Tuning a minibinder against a BadM/Rrf2 family regulator

The target, a BadM/Rrf2 family transcriptional regulator from Gammaproteobacteria: MQLTKHTDFAFRTLIYLSMMQEELTTIQKITDSFGISKTHAMKIVNTLANKGWVQSIRGRNGGIKLGCDPREIKLDEVVILMENTLDPVNCDQPPCLIAGACVLKSELLTAQQAYLDHLATLSLADLANKRTQQRINNIPIAQEPMS

The starting binder, a helical chain of 94 residues: MTFEEFLEELKEEIKEEARELVYSGEEVDEIIDEMREELVEQIKEAIEEGLDSDNEVVEMYKDADARDLFEDEVHWFVLDIFMEAEKEYEEENQ

The two are predicted to dock like this:
């Protein structure tokens, strides 16, 4: 099971901001580090800001930073926020002959719940470690074009 | 023309195109990226040709330390227009 690009970027953004120790950064610096389109990154930041996990401050003295204590951001909640569906199979299209008694769907739903239950025991704060902090501190500064 | 009048004309042009693109169901992220790049250049040219103002966008452009924030602000300007068009589409098609 692989997370969508949306969820992957949302986690990376939250991890990055949690390590910035409340310093403001820009969306440009984040997008340069992760190689996704800026529009895509801005839509994700907007979603996280509406949830209260990111603070987006517009204007001359603005930027983005983590919007709450990282211990308050549960990892299953990030997955649920960013994924459109968590259904492991679609038994309605095409219609499945045994949909009401399907053991495969039942077992896949059980496995999915175990996945989410594990993530619910973890917060963004549990992802912090010295190795990650060192890599964040060493991210190259994006060069502005000179013209 | 004032800088605010210049921006309002650009806003109306982008709003019309955004509505057409959103209602057609096209994927717009790449188009928004391109529009932002074009708009940044248009704003830069207008400021350099003397369309000056105490507007925050102009001040952000003039401040080299705020250049990333200037580009972000222009990007939000375009993206906000598209998000409003998406909201209007959803309200009309619920």
């Amino acid at each position: 099971m692989q997370l969508t690009k949306h969820t992957d970027f949302a986690f990376r953004t939250l991890i990055y901001l949690s390590m910035m120790q409340e310093e403001l950064t820009t969306i440009q610096k984040i997008t340069d580090s992760f190689g996704i389109s800026k529009t895509h990154a801005m839509k994700i930041v907007n979603t996280l800001a509406n949830k209260g996990w990111v603070q987006s401050i517009r204007g001359r003295n603005g930027g983005i930073k983590l919007g709450c204590d990282p211990r308050e951001i549960k990892l299953d909640e990030v997955v649920i926020l960013m994924e459109n569906t968590l259904d492991p199979v679609n038994c309605d299209q095409p219609p499945c002959l045994i949909a009401g008694a399907c053991v495969l769907k039942s077992e896949l739903l059980t496995a999915q719940q175990a996945y989410l239950d594990h993530l619910a025991t973890l917060s963004l704060a549990d992802l912090a470690n010295k190795r990650t902090q060192q890599r964040i501190n060493n991210i190259p500064i994006a060069q502005e074009p000179m013209s | 023309m004032t800088f605010e009048e210049f921006l309002e004309e650009l806003k109306e042009e982008i709003k019309e195109e955004a509505r057409e693109l959103v209602y057609s169901g096209e994927e717009v992220d790449e188009i928004i990226d391109e529009m932002r790049e074009e708009l940044v250049e248009q704003i830069k040219e207008a400021i350099e040709e003397g369309l000056d103002s105490d507007n925050e966008v102009v001040e952000m452009y003039k401040d080299a330390d705020a250049r990333d924030l200037f580009e972000d602000e222009v990007h939000w300007f375009v993206l906000d227009i598209f998000m409003e068009a998406e909201k209007e589409y959803e309200e009309e098609n619920q």

The site on the target includes a helical face running from Lys38 to Asn46, a patch from Thr26 to Lys29, and a loop from Arg58 to Gly62. The binder meets it with helices 2, 3 and 4. All structures and binding changes here are computed, and none is confirmed by measurement.

Each round makes substitutions in the template, the best binder so far, and they are carried forward only if the variant beats it. Residues belong to the binder unless marked as the target's.

1. Q: Are glutamates in place of His75 and Leu79, with tyrosine in place of Glu86, bad news for predicted binding? A: Yes, very bad news. In the template, His75 hydrogen-bonds to target Thr39, both His75 and Leu79 lean on target Met42, and Glu86 grazes target Lys43. The variant has no reliable pose, so its contacts are unknown, but crowding charges against a greasy methionine is plausibly costly.

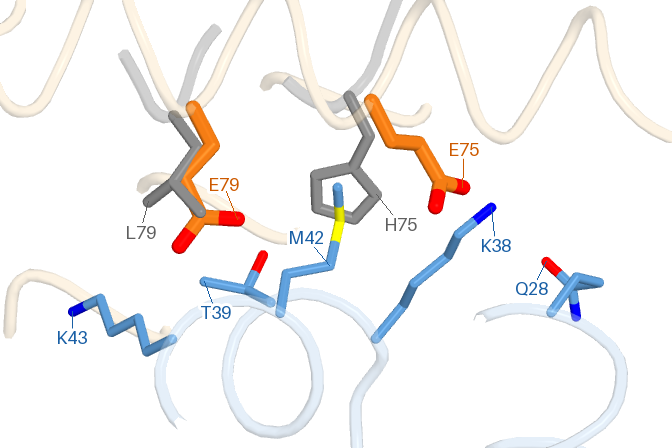
Glutamates at 75 and 79, overlaid on the earlier pose near target Thr39, Met42 and Lys43, with old side chains gray, new ones orange and the target's blue. Each close-up shows one of several predicted models, with close polar atoms joined by dashes; the discussion ignores those that don't recur across predictions.

2. Q: Statement: isoleucine in place of Val28, aspartate in place of Ile32 and alanine in place of Glu71 would impair recognition. True? A: True, predicted recognition suffers badly. Again the binder cannot be placed with confidence. Only Ile32 has a substantial contact to lose, against target Thr39, which makes the charge there a suspect, though an unproven one.

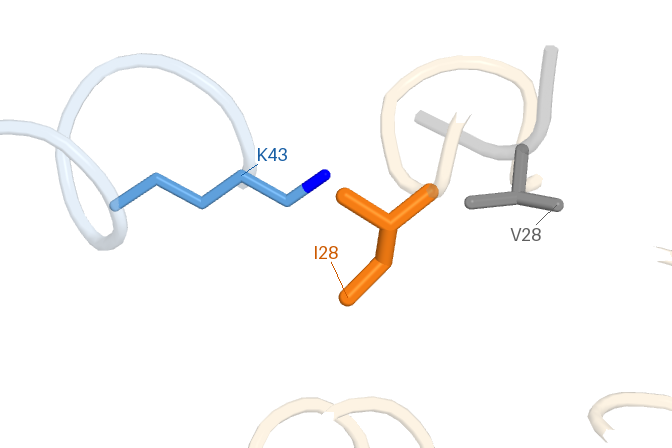
Isoleucine at 28, overlaid on the earlier pose near target Lys43.

3. Q: Good or bad for modelled binding: asparagine in place of Asp33 and serine in place of Asp72? A: Bad. Asp33 hydrogen-bonds to target Thr39, including its backbone, while Asn33 only brushes it. Short, neutral Ser72 gives up the salt bridge to target Lys38. Either lost carboxylate could account for the drop.

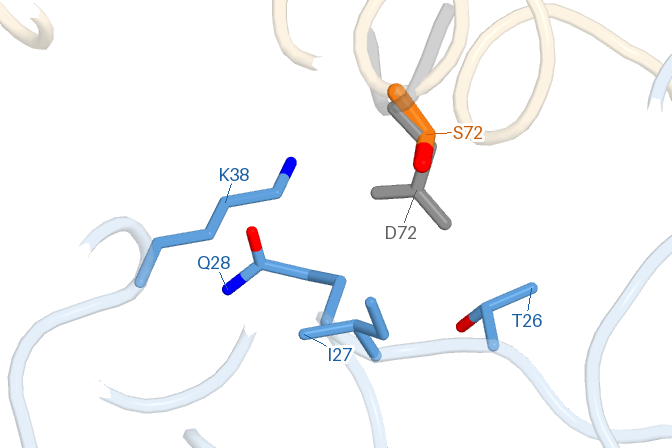
Serine at 72, with target Ile27, Gln28 and Lys38.

4. Q: Do aspartate in place of Glu56, asparagine in place of Asp65 and methionine in place of Glu71 push predicted affinity up or down? A: Up, and this becomes the template. The shorter Asp56 keeps the hydrogen bond to target Arg60's backbone and now nestles against that residue, as does Glu59. Asn65 makes no lasting contact, and Met71 skims target Gln28 and Lys38. Asp72 gains contact with target Ile27 and a hydrogen bond to target Gln28's backbone. The fit seems snugger, but no single substitution can claim the credit.

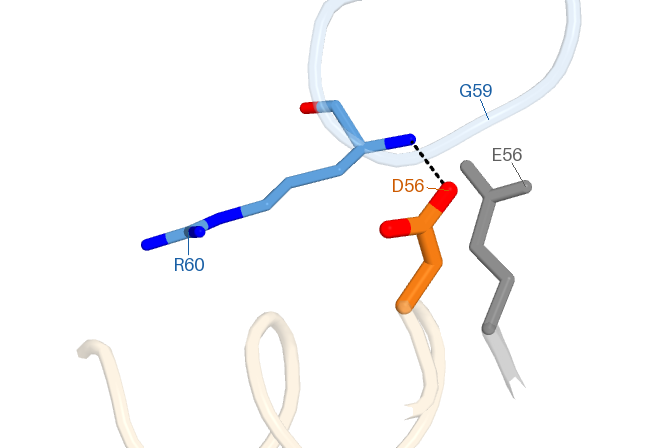
Aspartate at 56, with target Gly59 and Arg60.

5. Q: Do asparagine in place of Asp33, serine in place of Leu69 and alanine in place of Asp72 improve computed binding, or are they a liability? A: A liability. Asn33 again loses the bonds to target Thr39, and Ser69 is too small to match leucine's packing on target Thr26, Arg60 and Gly62. Ala72 can neither pair with target Lys38 nor bond to the backbone of target Ile27 and Gln28. New salt bridges elsewhere evidently don't compensate.

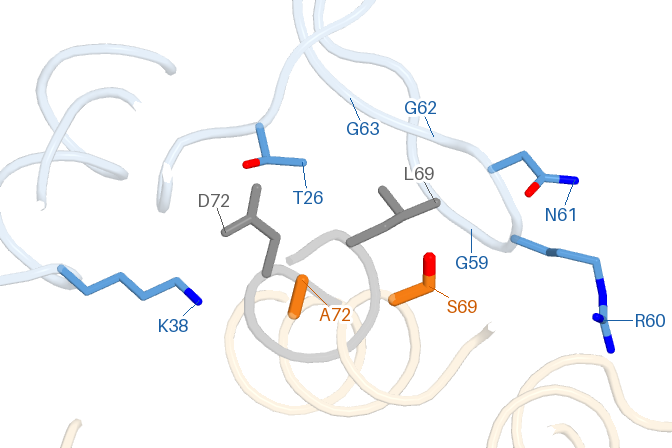
Serine at 69 and alanine at 72, with target Thr26, Lys38, Arg60 and Gly62.

6. Q: Are glutamates in place of Asp29 and Met71 bad news for expected binding? A: Yes, and by a wide margin. Glu29 still touches the target but loses aspartate's hydrogen bond to target His40 and salt bridge to target Lys43. The charge is unchanged, so the extra length probably misplaces it. Glu71 only grazes target Lys38, and neighbouring Asp72 loses its bond to target Gln28.

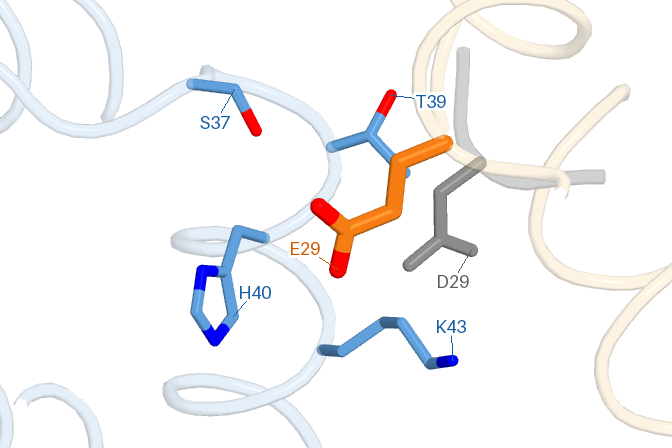
Glutamate at 29, with target Thr39, His40 and Lys43.

7. Q: Statement: alanine in place of Leu39, glutamine in place of His75 and arginine in place of Trp76 would impair recognition. True? A: True, the predicted loss is large. Position 39 stays clear of the target, and Gln75 preserves histidine's contacts. Trp76 spans target Ile27, Met42, Asn46 and Arg58, whereas Arg76 reaches only the methionine and the arginine, whose charge it repels. That makes it the likeliest cause.

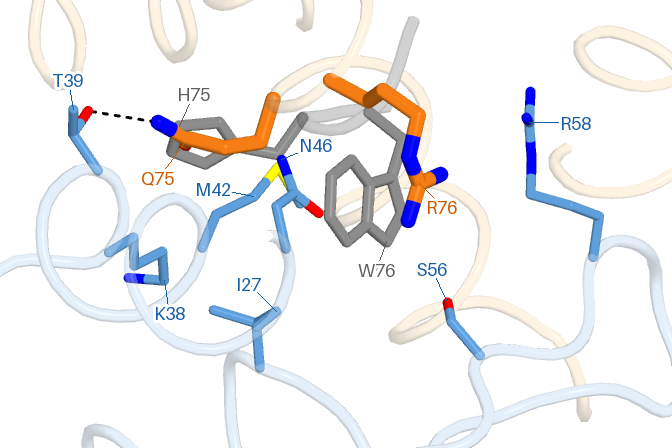
Arginine at 76 and glutamine at 75, with target Ile27, Thr39, Met42, Asn46 and Arg58.

8. Q: Good or bad for predicted binding: glutamate in place of Asp29 and leucine in place of Glu59? A: Bad. Glu29 once more misses target His40 and Lys43. Leu59 still lies against target Arg60 but cannot form glutamate's salt bridge. Glu86 picks up target Lys43 and Glu73 pairs with target Arg58, apparently without making up the difference.

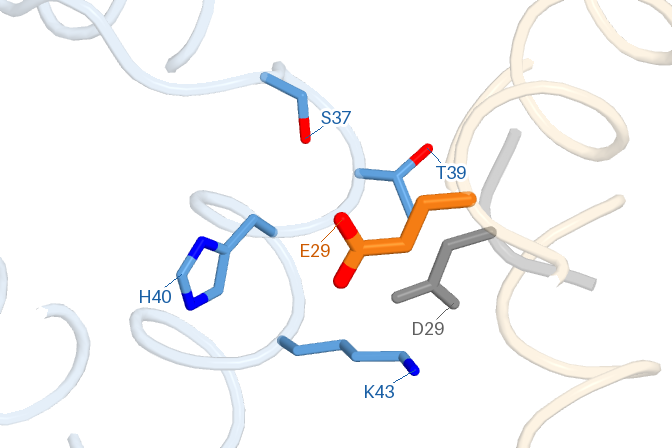
Glutamate at 29, with target Thr39, His40 and Lys43.

9. Q: Do glutamine in place of Asp72 and methionine in place of His75 push modelled affinity up or down? A: Sharply down. Gln72 adds packing on target Met42 and Ile64 but forfeits the bonds to target Lys38 and Gln28. Met75 covers the same target residues as histidine, Lys38 and Met42, without the hydrogen bond to target Thr39. Bulk seems a poor replacement for these polar links.

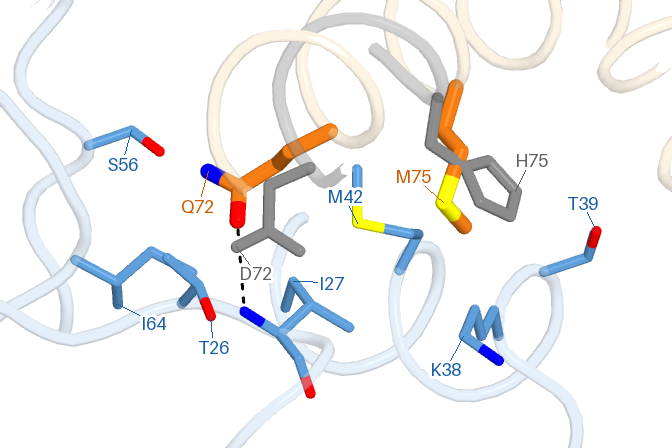
Glutamine at 72 and methionine at 75, with target Ile27, Lys38, Thr39 and Met42.

10. Q: Do arginines in place of Glu59 and Asp68, with glutamine in place of Glu73, improve predicted binding, or are they a liability? A: A serious liability. Arg59 abandons target Arg60, Arg68 leaves target Thr26 and Gln28 and merely brushes target Lys29, and Gln73 drops the hydrogen bond to target Gly59's backbone. A site rich in lysine and arginine probably resists so much added positive charge.

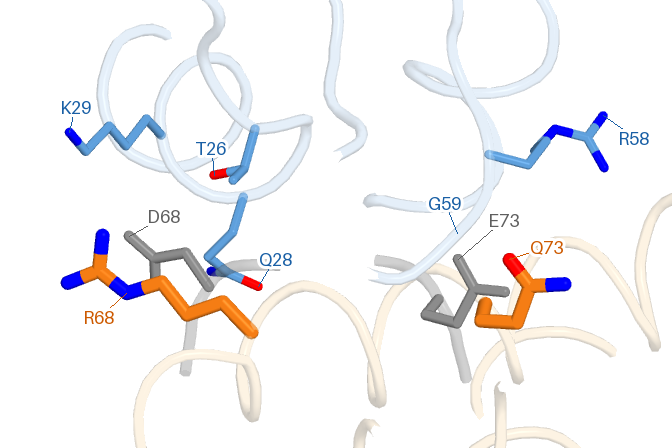
Arginine at 68 and glutamine at 73, with target Thr26, Gln28, Lys29 and Gly59.

11. Q: Are proline in place of Glu59 and asparagine in place of Glu86 bad news for computed binding? A: Yes. Pro59 keeps touching target Arg60 but has no charge to pair with it, and proline may also strain helix 3. Asn86 loses only a glancing contact with target Lys43.

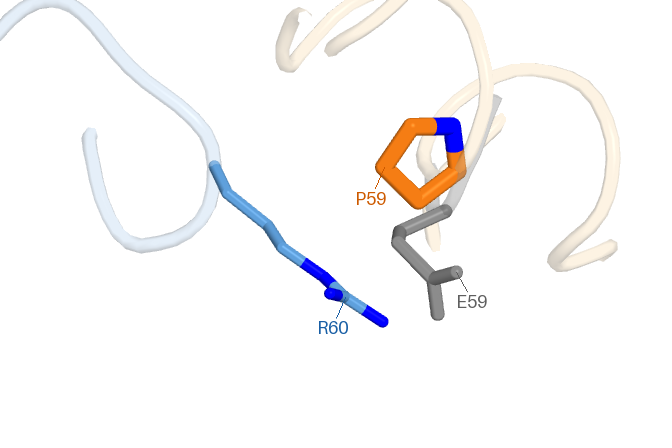
Proline at 59, with target Arg60.

12. Q: Statement: alanine in place of Arg36 and isoleucine in place of Met60 would impair recognition. True? A: Not true; predicted recognition improves, and this becomes the template. Neither residue at 36 holds the target, and Ile60 rests on target Gly59 and Arg60 just as methionine does. Elsewhere, Asp29 gains a backbone hydrogen bond with target Thr39 and Asp72 reaches target Met42, while Glu59's salt bridge and some Leu69 packing disappear. These mixed shifts don't clearly explain the gain, though shedding a positive charge may help.

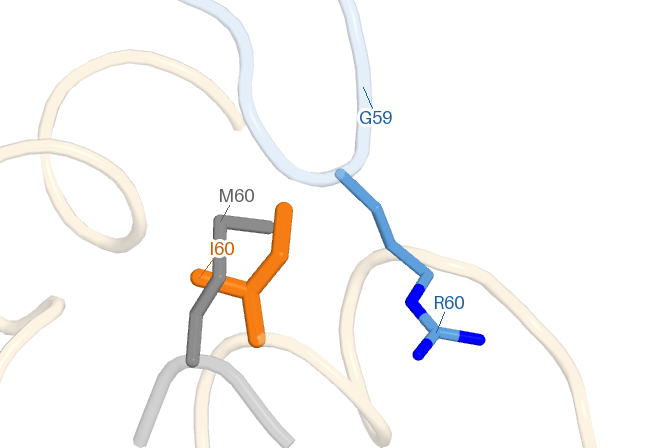
Isoleucine at 60, with target Gly59 and Arg60.

13. Q: Good or bad for expected binding: phenylalanines in place of Ile32 and Tyr61, with threonine in place of Lys44? A: Very bad. Positions 44 and 61 stay off the interface. Phe32 contacts target Thr39 as isoleucine does, but His75 loses its hydrogen bond to that threonine. The larger ring may crowd the spot, although effects on the binder's fold are also possible.

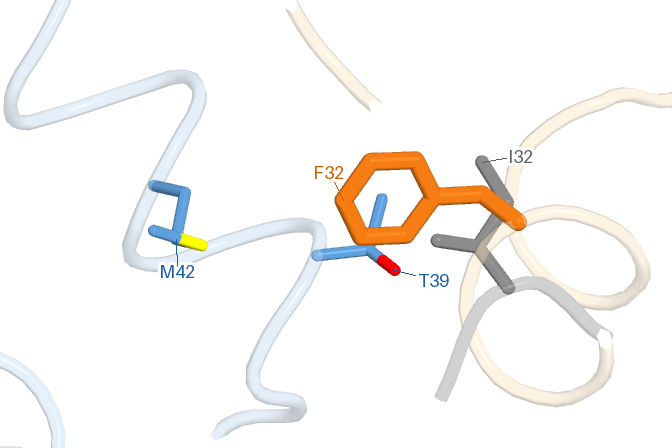
Phenylalanine at 32, with target Thr39 and Met42.

14. Q: Do alanine in place of Leu69 and valine in place of Leu79 push predicted affinity up or down? A: Down. Ala69 no longer reaches target Gly62, and Val79 keeps target Met42 but trades target Lys43 for Thr39. Several other contacts loosen too, suggesting that leucine's reach matters at one or both positions.

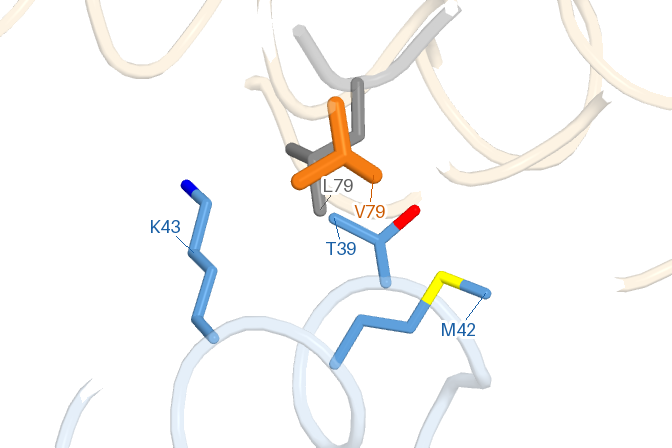
Valine at 79, with target Thr39, Met42 and Lys43.

15. Q: Do proline in place of Asp56 and glutamate in place of Met71 improve modelled binding, or are they a liability? A: A liability. Pro56 loses aspartate's contact with target Gly59 and Arg60. Met71 sits against target Gln28 in this template, while Glu71 only skims it and forms no salt bridge with nearby target Lys38. Either loss could be responsible.

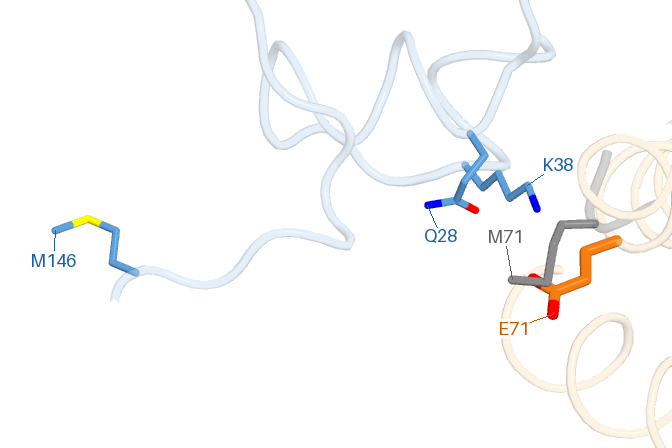
Glutamate at 71, with target Gln28 and Lys38.

16. Q: Are tyrosine in place of Asp68 and methionine in place of Trp76 bad news for predicted binding? A: Yes, severely so. Tyr68 keeps target Thr26 but lets go of target Gln28 and Lys29. Met76 retains only target Met42, and Glu73 slips off the target loop. As with arginine at 76, a flexible chain seems unable to cover what the broad tryptophan ring does.

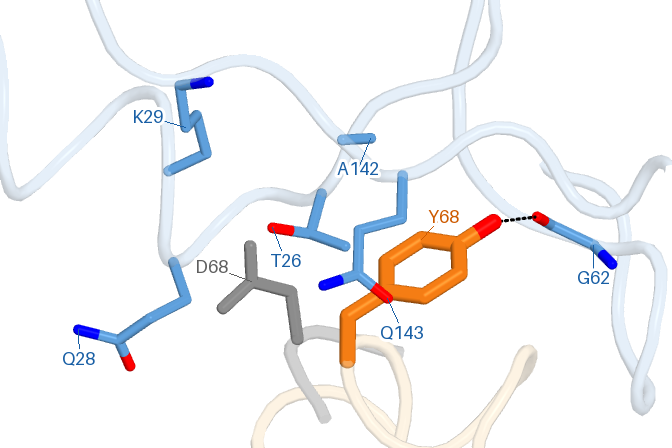
Tyrosine at 68, with target Thr26, Gln28 and Lys29.

The best design overall comes from round 12 and carries Ala36, Asp56, Ile60, Asn65 and Met71. It is predicted to bind far better than the starting binder, with a confidently modelled interface.

Its sequence: MTFEEFLEELKEEIKEEARELVYSGEEVDEIIDEMAEELVEQIKEAIEEGLDSDNDVVEIYKDANARDLFMDEVHWFVLDIFMEAEKEYEEENQ

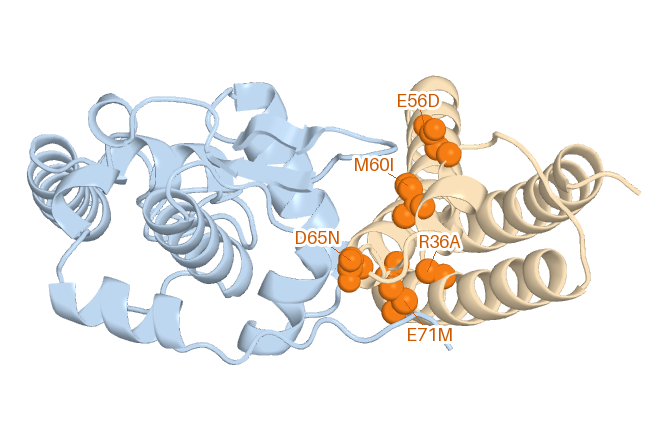
The final complex, with the target pale blue, the binder pale orange and side chains that differ from the start as orange spheres.

So what does this target want? Substitutions always come in groups here, so each preference is an inference. On helix 4, the predictions favor a broad aromatic at 76 and leucine at 79 over target Met42, with histidine at 75 bonding to target Thr39. They favor aspartate at 72, which ties target Lys38 to the backbone of target Ile27 and Gln28, with Asp68, Leu69 and Met71 nearby. Glu73 and Asp80 meet target Gly59 and Arg58 respectively, though position 80 is untested.

On helix 2, they favor short acids at 29 and 33 and a medium-sized hydrophobe at 32, gathered around target Thr39. On helix 3, Asp56, Glu59 and Ile60 lie against the target loop at Gly59 and Arg60.

The predictions argue against adding positive charge, neutralizing the aspartates at 33 and 72, lengthening Asp29, shrinking the interface leucines, putting proline in helix 3, or placing acids at 32, 75 and 79.